# Design review: a minibinder for Bryopsida 15-hydroxyprostaglandin dehydrogenase

The target is 15-hydroxyprostaglandin dehydrogenase from Bryopsida, possibly one domain of the full protein.

Target sequence: MTVEQGQSAFITGGASGIGRALAVALACRGVHVTILDLNSDQGEEAVRLVEEEHARLSYKPSSPSAIFIRCDVTKSDELAAAFTRHHDVFGRLHICINSAGILTGAQPFHEHEEAWRKVIDLNLVAVINGTCKAIQAMKDHGGLILNISSVYAYVPSLNDPIYATSKAGVAMFTRSLATVGMGIRVNALCPEFVETPLFSGVPSFFLDYLRDKVGLVEMEKVVAAAFSIFDDENKVGECLSVPANRPTEVWPDEESKRKNQIFKKDGSIFAAGDFD

Starting minibinder sequence: LEFFKYYARRAKNATTPEQVRDLLMSMFFTQQSFLQEYKDSGATDEEYQETRNKAWEKFEEIFPRLMIVYNAN

Here is the predicted structure of the unmutated complex.
């Protein structure tokens, strides 16, 4: 399955950032969009932007062509209700994007705070739950699932190990679904730091540092990486690294995949004597 | 704003450009997340701008020390 006009997409974290950019880009392809987020004002703005793109098409999507659902995706009953609402409005689910996420913040090991649980619940558990629900909705006709991971899936985060753990979990979960079948393709993006409105109003002393010493990924590059996955039927269980100053590429590379096998070529496990 | 105490302590142990970059980005995202949550909890525009300005003042207190480490390596 690839992206086609008239399909429908279900996007968590769709009110801002990468999720919004993907919603708008899918709208340009004539895809109906459900936006999930906690921020209703931004969510309704995202719906308006999608509707503007739909209005520019010669194809006339049915009304409504996009909807917003305020949803805490960590609440399984709310997420289930959102999938039902999507089905009631648009029918078959073709594309699911799990883009909602947060950072742990300072003091991830504070004894009396469980803020790290919210990070795991949102960045990992909700992605697993969203993916499982999308698979159930797609099992009879196939579909596309895109999970938003991070460079921190494979680069240690020296100051946010919980965030990095959650994103590594998303990446490995995605790779483990390479053989899910049923015409369903599950893939992930692993961007570096993406230039979003989060960087608006940053003082020049730090903005200069960001541009000169860090490098920010243009949103257009992230969108292009997502569509390189959507438009390639051979992309299953893959993670795409989306760096600022290097080409988009599959991670891990084929050499690393071969080196990290836990089974011998005959299907047996490695034993202690096998390396003597 | 107490999260800056954590980053000030971690900054004392940074010795490589990569550690400095990771600390600065972590501190930035922590600040922006805090400010967004503060705004979403019903802060007035004036309360928000005051807190944002204070946060960037504290950020700027830590930034030059980290850049000394960064530039020395």
């Amino acid at each position: 399955m690839t992206v086609e006009q008239g399909q429908s997409a279900f996007i968590t974290g769709g009110a801002s950032g990468i999720g919004r950019a993907l919603a708008v880009a899918l709208a340009c392809r004539g895809v109906h969009v459900t936006i999930l987020d906690l921020n209703s004002d931004q969510g309704e703005e995202a719906v308006r932007l999608v509707e503007e793109e739909h209005a520019r098409l010669s194809y006339k999507p049915s009304s409504p062509s996009a909807i917003f659902i305020r949803c805490d995706v960590t609440k399984s009953d709310e997420l289930a209700a959102a999938f039902t609402r999507h089905h009631d409005v648009f029918g078959r689910l073709h594309i699911c994007i799990n883009s909602a996420g947060i950072l742990t913040g300072a003091q991830p090991f504070h004894e009396h705070e469980e803020a790290w649980r919210k990070v795991i619940d949102l960045n990992l558990v909700a992605v697993i739950n969203g993916t499982c629900k999308a698979i159930q909705a797609m099992k009879d006709h196939g579909g596309l699932i895109l999970n938003i991971s991070s460079v921190y899936a494979y680069v240690p985060s020296l100051n946010d190990p919980i965030y990095a753990t959650s994103k590594a979990g998303v990446a490995m979960f995605t790779r483990s679904l390479a053989t899910v079948g049923m015409g369903i393709r599950v893939n992930a993006l692993c961007p570096e730091f993406v230039e979003t409105p989060l960087f608006s109003g940053v003082p020049s002393f730090f903005l200069d540092y960001l541009r000169d010493k860090v490098g920010l990924v243009e949103m257009e590059k992230v969108v292009a990486a997502a569509f390189s996955i959507f438009d390639d039927e051979n992309k299953v269980g893959e993670c795409l690294s989306v760096p600022a100053n290097r080409p988009t590429e599959v991670w891990p590379d084929e050499e690393s995949k071969r080196k990290n096998q836990i089974f011998k070529k005959d299907g047996s496990i490695f034993a202690a004597g096998d390396f003597d | 704003l107490e999260f800056f105490k954590y980053y000030a302590r971690r900054a004392k142990n940074a010795t490589t450009p990569e550690q400095v970059r990771d600390l600065l980005m972590s501190m930035f995202f922590t600040q922006q997340s805090f400010l967004q949550e503060y705004k979403d909890s019903g802060a007035t525009d004036e309360e928000y701008q005051e807190t944002r300005n204070k946060a960037w003042e504290k950020f700027e207190e830590i930034f030059p020390r980290l850049m000394i480490v960064y530039n020395a390596n």

The structures and binding outcomes described here all come from computation; none has been measured in a laboratory.

1. The first candidate carries p.Phe3Tyr/p.Leu23Val/p.Phe59Tyr/p.Phe63Tyr, and its parent sequence is the starting design. Phe3, on helix 1, only grazes the target's Ala106. Leu23, on helix 2, rests against the target's Asn159. On helix 3, Phe59 packs against target Phe205 and Phe206, while Phe63 covers those same residues and Tyr209. The candidate is less likely to bind, by the model, so the parent sequence stays as it is. Tyr59 keeps its predecessor's contacts, but Tyr63 loses Phe206, Val23 has only a light touch on Asn159, and Tyr3 merely grazes Gln107. Elsewhere, binder Asp22 loses its hydrogen bond to target Tyr152. One likely factor is the polar hydroxyl that each tyrosine brings to a greasy, aromatic patch, though the mutations cannot be separated.

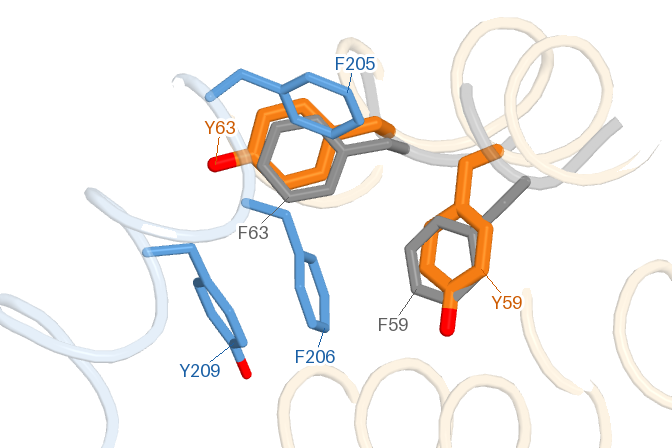
Close-up of p.Phe63Tyr and p.Phe59Tyr beside target Phe205, Phe206 and Tyr209, with old side chains gray, new ones orange and target residues blue. Throughout, dashed lines are the polar contacts of just the one model drawn; only those that persist from model to model count as bonds in the text.

2. Next comes p.Asp22Ala/p.Met25Gln/p.Phe29Met/p.Asp40Thr, all on helix 2. Asp22 hydrogen-bonds to target Tyr152 and Asn159 and to the backbone of Leu158 and Asn159. Met25 packs on Phe193, Leu210 and Val214 of the target, and Phe29 on Leu103, Phe193, Leu198 and Phe199. Asp40, near the helix end, lightly meets the target's Asn39. By the model, this candidate is also less likely to bind than the parent sequence, which is kept. Ala22 retains only packing on Leu158. Gln25 gains a hydrogen bond to Tyr152 but keeps only Phe193 from the old packing, and Met29 lets go of Leu198 and Phe199. Thr40 does pack on Asn39. The lost polar network around Asp22 and the thinner nonpolar packing probably both count, in unknown shares.

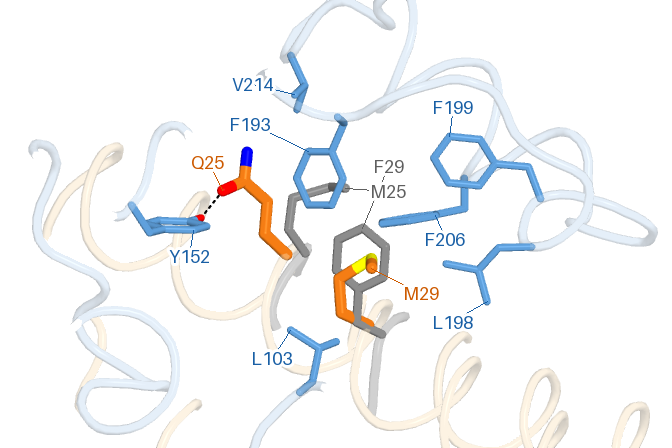
Close-up of p.Phe29Met and p.Met25Gln, drawn with target Leu103, Tyr152, Phe193, Leu198, Phe199, Phe206 and Val214.

3. This candidate combines p.Tyr6Phe/p.Arg9Glu on helix 1 with p.Arg21Gln/p.Leu24Phe on helix 2. Tyr6 packs on the target's Ala106 and Gln107, and Arg9 just reaches Gln107. Arg21 lies against target Val214, and Leu24 fills a space beside Phe206 and Tyr209. The candidate is far less likely to bind, by the model, and is not carried forward. The prediction settles on no reliable placement for it, so the new side chains have no contacts worth reading. Arg9Glu reverses a charge and Arg21Gln removes one, but nothing here shows which mutation does the damage.

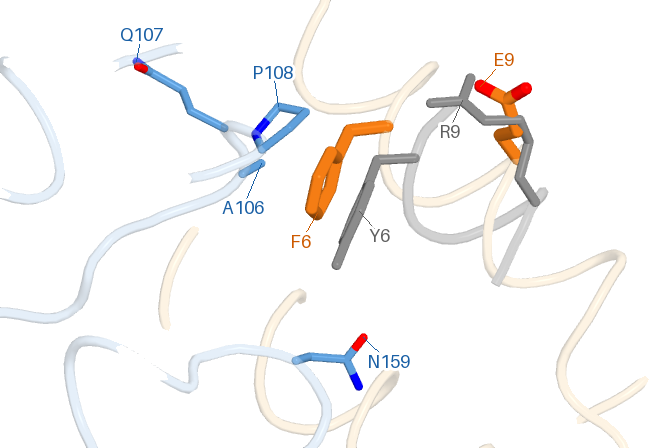
Close-up of p.Tyr6Phe and p.Arg9Glu near target Ala106, Gln107, Pro108 and Asn159.

4. A single mutation, p.Ser26His, is tested on helix 2. Ser26 is a small side chain resting against the target's Asn159. The candidate is about as likely to bind as the parent sequence, by the model, and the parent is retained. His26 still packs on Asn159, adds target Asp160, and forms a hydrogen bond to the backbone of Asn159. The larger, polar ring evidently fits here, yet its extra contacts bring no predicted gain, and the contacts do not explain why.

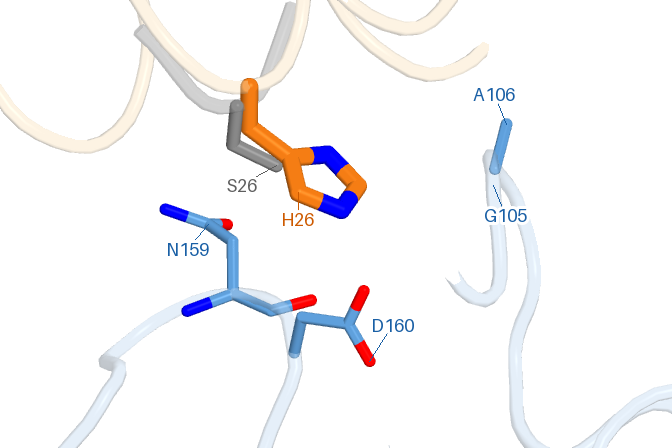
Close-up of p.Ser26His with target Gly105, Ala106, Asn159 and Asp160.

5. The mutations are p.Arg21Trp/p.Leu23Gln on helix 2 and p.Phe63Leu/p.Tyr70Gln on helix 3. Arg21 packs on target Val214 and Leu23 on target Asn159. Phe63 covers Phe205, Phe206 and Tyr209, and Tyr70, near the end of its helix, lies over the target's Tyr209 and Lys213. By the model, the candidate is far less likely to bind, and the parent sequence does not change. Trp21 spreads over Tyr152, Phe193 and Val214, but Met25 loses Val214. Leu63 keeps only Phe205, while Gln70 and Gln23 have just light contacts. The smaller, non-aromatic Leu63 probably covers the aromatic patch less well; how much each mutation contributes remains open.

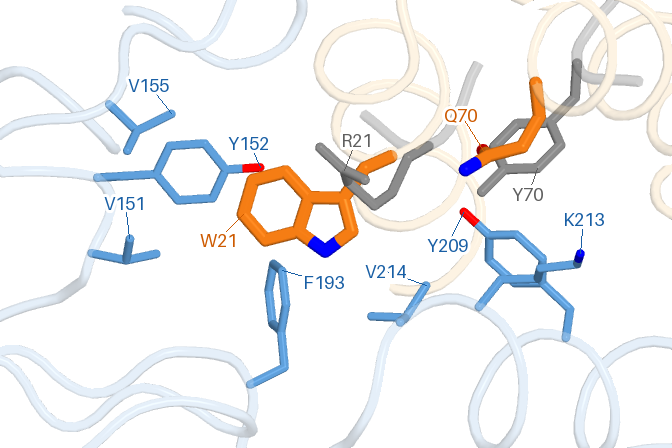
Close-up of p.Arg21Trp and p.Tyr70Gln around target Val151, Tyr152, Val155, Phe193, Tyr209, Lys213 and Val214.

6. Here the candidate is p.Asp22Asn/p.Arg52Asn/p.Phe63Val. Asp22, on helix 2, is the residue hydrogen-bonded to target Tyr152, Leu158 and Asn159. Arg52, early in helix 3, hydrogen-bonds to the backbone of the target's Gly201. Phe63, further along that helix, packs on Phe205, Phe206 and Tyr209. The candidate is much less likely to bind, by the model, so the parent sequence remains in place. Asn22 keeps its packing on Leu158 but none of the hydrogen bonds, Asn52 only grazes Gly201, and Val63 scarcely meets Phe205. Neighboring Phe59 and Met67 also lose packing. Asparagine is close to aspartate in size but lacks its charge, which may be why it does not hold the network; the other mutations prevent a firm verdict.

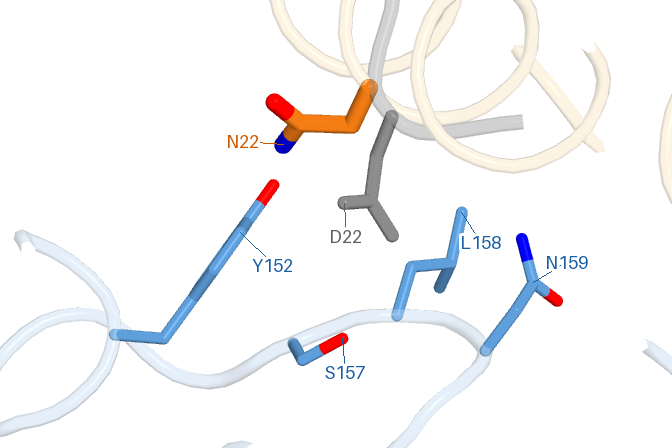
Close-up of p.Asp22Asn with target Tyr152, Ser157, Leu158 and Asn159.

7. One mutation falls on each helix: p.Arg10Pro/p.Leu23Glu/p.Phe59Ser. Arg10 hydrogen-bonds to target Asn159 and to the backbone of Leu158. Leu23 packs on Asn159, and Phe59 on the target's Phe205 and Phe206. This candidate is far less likely to bind, by the model, and is set aside. No dependable placement emerges, so new contacts cannot be described. Proline is a known disruptor of helices and cannot replace arginine's charge, while serine is small and polar where Phe59 was large and aromatic. Either could plausibly contribute.

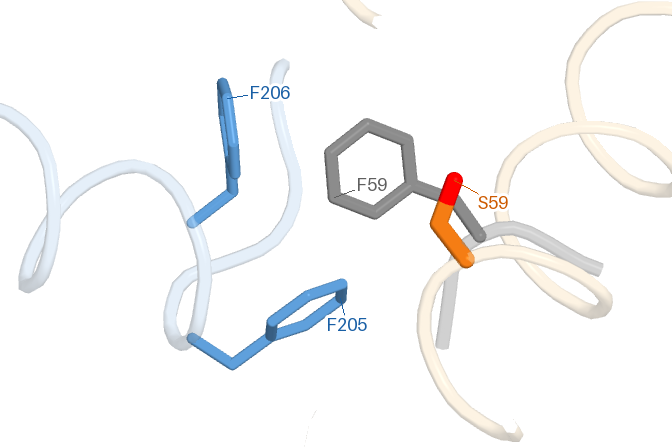
Close-up of p.Phe59Ser beside target Phe205 and Phe206.

8. A lone mutation, p.Tyr70Glu, is made near the end of helix 3. Tyr70 packs on the target's Tyr209 and Lys213. The candidate is more likely to bind, by the model, and it becomes the new parent sequence. Glu70 gives up the aromatic packing and hydrogen-bonds to Tyr209. On helix 2, Arg21 leaves Val214 and now sits near the like-charged Lys213. A negative side chain probably suits this positively charged corner better than a neutral one.

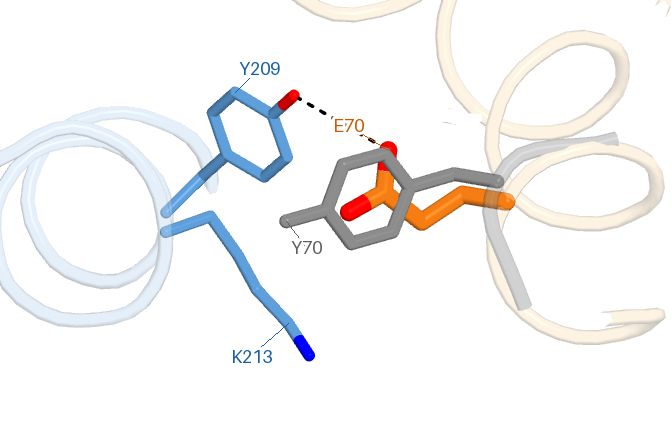
Close-up of p.Tyr70Glu with target Tyr209 and Lys213.

9. This candidate has p.Tyr7Trp/p.Ser33Pro/p.Met67Asp/p.Glu70Tyr, the last restoring the starting residue. Tyr7, on helix 1, lightly meets target Gln107, Asn159 and Asp160. Ser33, on helix 2, grazes Thr104. On helix 3, Met67 packs on the target's Tyr209 and Glu70 hydrogen-bonds to it. By the model, the candidate is far less likely to bind, and the parent sequence keeps Glu70. Its predicted placement is too uncertain to yield contacts. A proline within helix 2 and a charge in place of nonpolar Met67 are both plausible liabilities, but they are not tested apart.

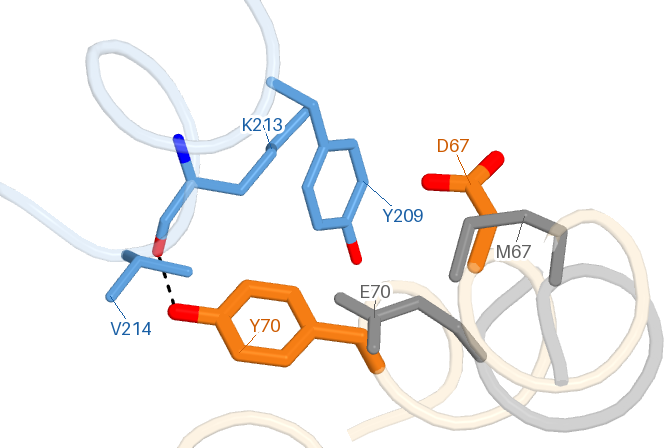
Close-up of p.Glu70Tyr and p.Met67Asp near target Tyr209, Lys213 and Val214.

10. The mutations are p.Arg21Glu on helix 2 and p.Glu60Leu/p.Glu70Leu on helix 3. Arg21 lies close to the target's Lys213, Glu60 packs on Phe205, and Glu70 hydrogen-bonds to Tyr209. The candidate is far less likely to bind, by the model, leaving the parent sequence unchanged. Leu60 still packs on Phe205, whereas Glu21 and Leu70 barely meet Tyr209. Leucine cannot replace the hydrogen bond or charge of Glu70, which may be part of the loss. Glu21 should in principle suit Lys213, so simple charge matching does not account for the result.

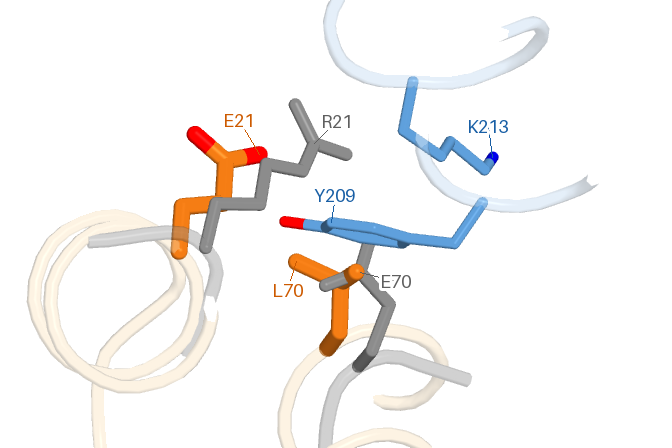
Close-up of p.Arg21Glu and p.Glu70Leu with target Tyr209 and Lys213.

11. Only p.Phe28Thr is changed, in the middle of helix 2. Phe28 packs on the target's Phe199, Val202 and Phe206. The candidate is far less likely to bind, by the model, and is not adopted. Thr28 still reaches Phe199 and Phe206 but loses Val202. Small shifts follow around it: Tyr6 trades Gln107 for Pro108, Arg21 moves from Lys213 to Val214, and Asp22 loses its packing on Leu158. With no other mutation present, the predicted loss belongs to this one. Threonine is probably too small and too polar to fill a space that suits a phenylalanine.

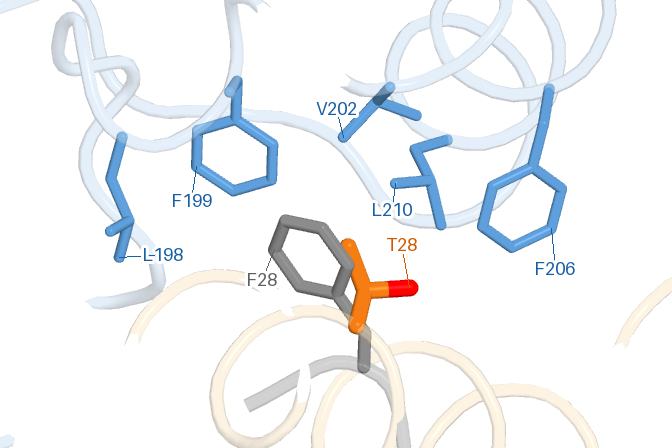
Close-up of p.Phe28Thr among target Leu198, Phe199, Val202, Phe206 and Leu210.

12. Another single mutation, p.Glu60Lys, reverses a charge on helix 3. Glu60 packs on the target's Phe205. By the model, the candidate is neither more nor less likely to bind, to any clear degree, so the parent sequence retains Glu60. Lys60 also packs on Phe205, which may explain the near-neutral result. Glu70 loses its hydrogen bond to Tyr209, without a clear predicted penalty.

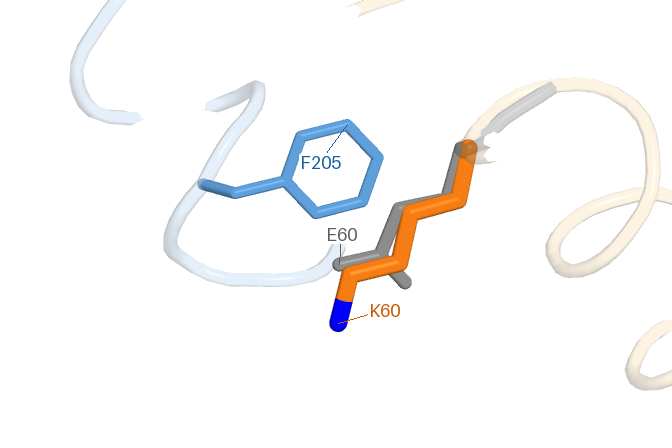
Close-up of p.Glu60Lys against target Phe205.

13. The candidate is p.Leu1Met/p.Ala14Val/p.Ile68Ala. Leu1 lies at the chain start, Ala14 in the loop after helix 1, and Ile68 on helix 3; none has a steady contact with the target. The candidate is more likely to bind, by the model, and all of its mutations pass into the new parent sequence. The replacements do not touch the target steadily either, and Phe63 even loses its packing on Phe206. The contacts therefore do not explain the gain. An effect on the binder's own fold is possible, but nothing here shows it.

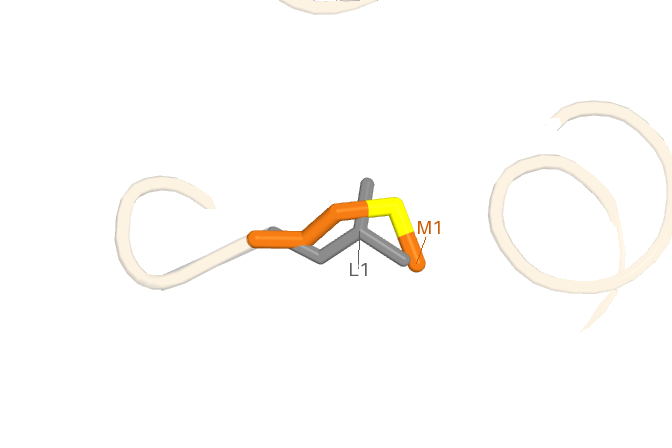
Close-up of p.Leu1Met, with no target residue near enough to be drawn.

14. This candidate makes p.Asp22Asn/p.Leu24Tyr/p.Gln32Tyr on helix 2 and p.Met67Tyr on helix 3. Asp22 hydrogen-bonds to Asn159 and to the backbone of Leu158 and Asn159. Leu24 packs on target Phe206 and Tyr209, Gln32 hydrogen-bonds to the backbone of the target's Leu198, and Met67 packs on Tyr209. The candidate is far less likely to bind, by the model, and the parent sequence stands. Asn22 again keeps only packing on Leu158. Tyr32 gains Leu103 but loses the hydrogen bond, while Tyr24 and Tyr67 preserve the old packing partners. Losing the charge at position 22 is a likely contributor, not a proven sole cause.

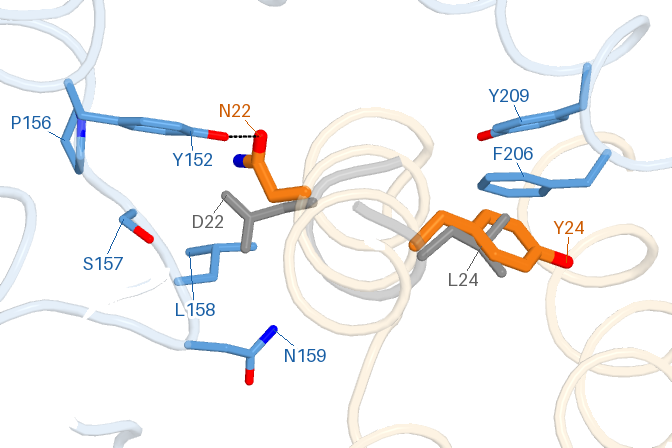
Close-up of p.Asp22Asn and p.Leu24Tyr with target Tyr152, Pro156, Ser157, Leu158, Asn159, Phe206 and Tyr209.

15. The next set is p.Val14Ala/p.Glu60Lys/p.Pro64Glu/p.Ala68Pro. Val14 returns to the starting alanine in the loop. Glu60 packs on the target's Phe205, while Pro64 and Ala68, also on helix 3, have no steady target contact. The candidate is more likely to bind, by the model, and becomes the new parent sequence with every mutation included. Lys60 keeps Phe205, Glu64 and Pro68 stay clear of the target, and Phe63 packs on Phe206 again. The regained packing may help, but the contacts do not reveal which mutation matters.

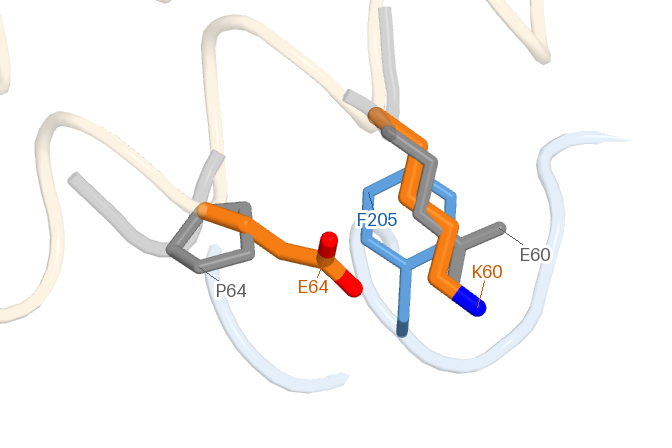
Close-up of p.Glu60Lys and p.Pro64Glu near target Phe205.

16. The candidate carries p.Arg9Lys on helix 1, p.Met25Arg/p.Ser33Glu on helix 2 and p.Arg52Tyr on helix 3. Arg9 and Ser33 have no steady target contact. Met25 packs on Phe193, Leu210 and Val214, and Arg52 hydrogen-bonds to the backbone of Gly201. The candidate is less likely to bind, by the model, so its mutations are dropped. Arg25 hydrogen-bonds to Tyr152 and packs there and on Phe193, but abandons Leu210 and Val214. Tyr52 keeps the hydrogen bond to Gly201, and Glu33 just grazes Ile102 and Leu103. Elsewhere, Phe29 loses Phe199. A charged side chain is probably a poor replacement for nonpolar Met25, although the mutations are not isolated.

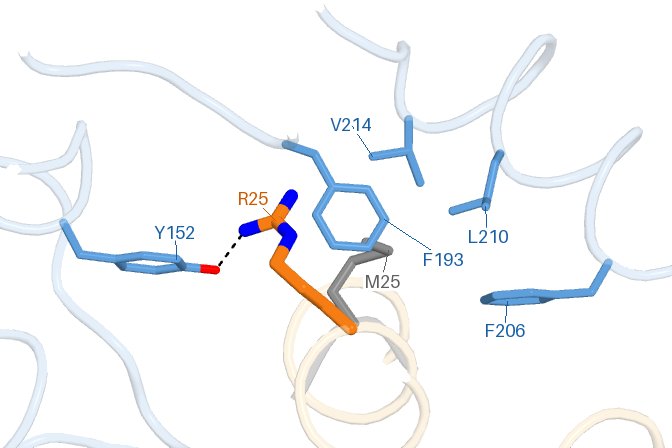
Close-up of p.Met25Arg with target Tyr152, Phe193, Phe206, Leu210 and Val214.

The best design is the parent sequence left after this last comparison. It differs from the start by p.Leu1Met/p.Glu60Lys/p.Pro64Glu/p.Ile68Pro/p.Tyr70Glu and is far more likely to bind than the starting design, by the model.

Final minibinder sequence: MEFFKYYARRAKNATTPEQVRDLLMSMFFTQQSFLQEYKDSGATDEEYQETRNKAWEKFKEIFERLMPVENAN

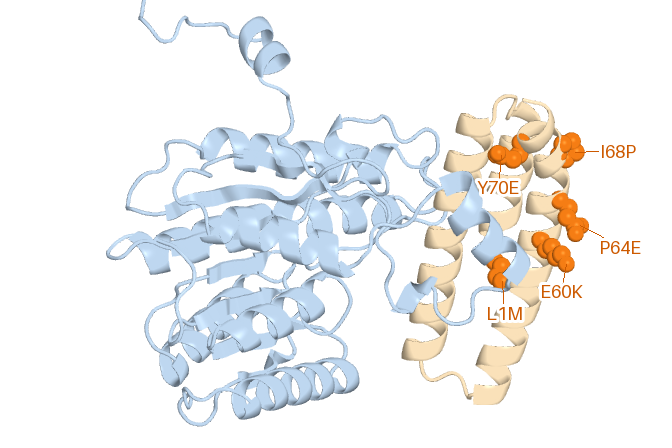
The whole final complex, with the target pale blue, the binder pale orange and the side chains that differ from the start shown as orange spheres.

## What this target wants from a binder

The predictions favor a broad nonpolar face on helices 2 and 3. Phe28 has the clearest support, since replacing it alone with threonine brings a large predicted loss. Phe59 and Phe63 cover the target's Phe205 and Phe206; keep them large and aromatic, preferably without an added hydroxyl, though every replacement there was tested in company. Met25 is best kept nonpolar: glutamine and arginine both gain Tyr152 but lose Leu210 and Val214.

Around this face, the predictions favor a few well-placed polar groups. Keep Asp22, because alanine and asparagine both lose its hydrogen bonds in less favorable candidates. Arg10 and Arg52 also make polar contacts worth preserving, with weaker evidence. Near target Tyr209 and Lys213, glutamate at position 70 is favored over tyrosine by a direct comparison. Keep Arg21 too, but not on charge grounds: its replacements all fare badly, in mixed sets, despite the nearby lysine.

Position 60 tolerates either charge while packing on Phe205, and position 26 accepts serine or histidine. Avoid small or polar substitutions in the aromatic patch, and treat new prolines within contacting helices with caution. Proline at position 68, away from the target, belongs to a favorable set, so that caution is not a blanket rule. Finally, mutations without target contacts can accompany predicted gains, but these comparisons do not say why.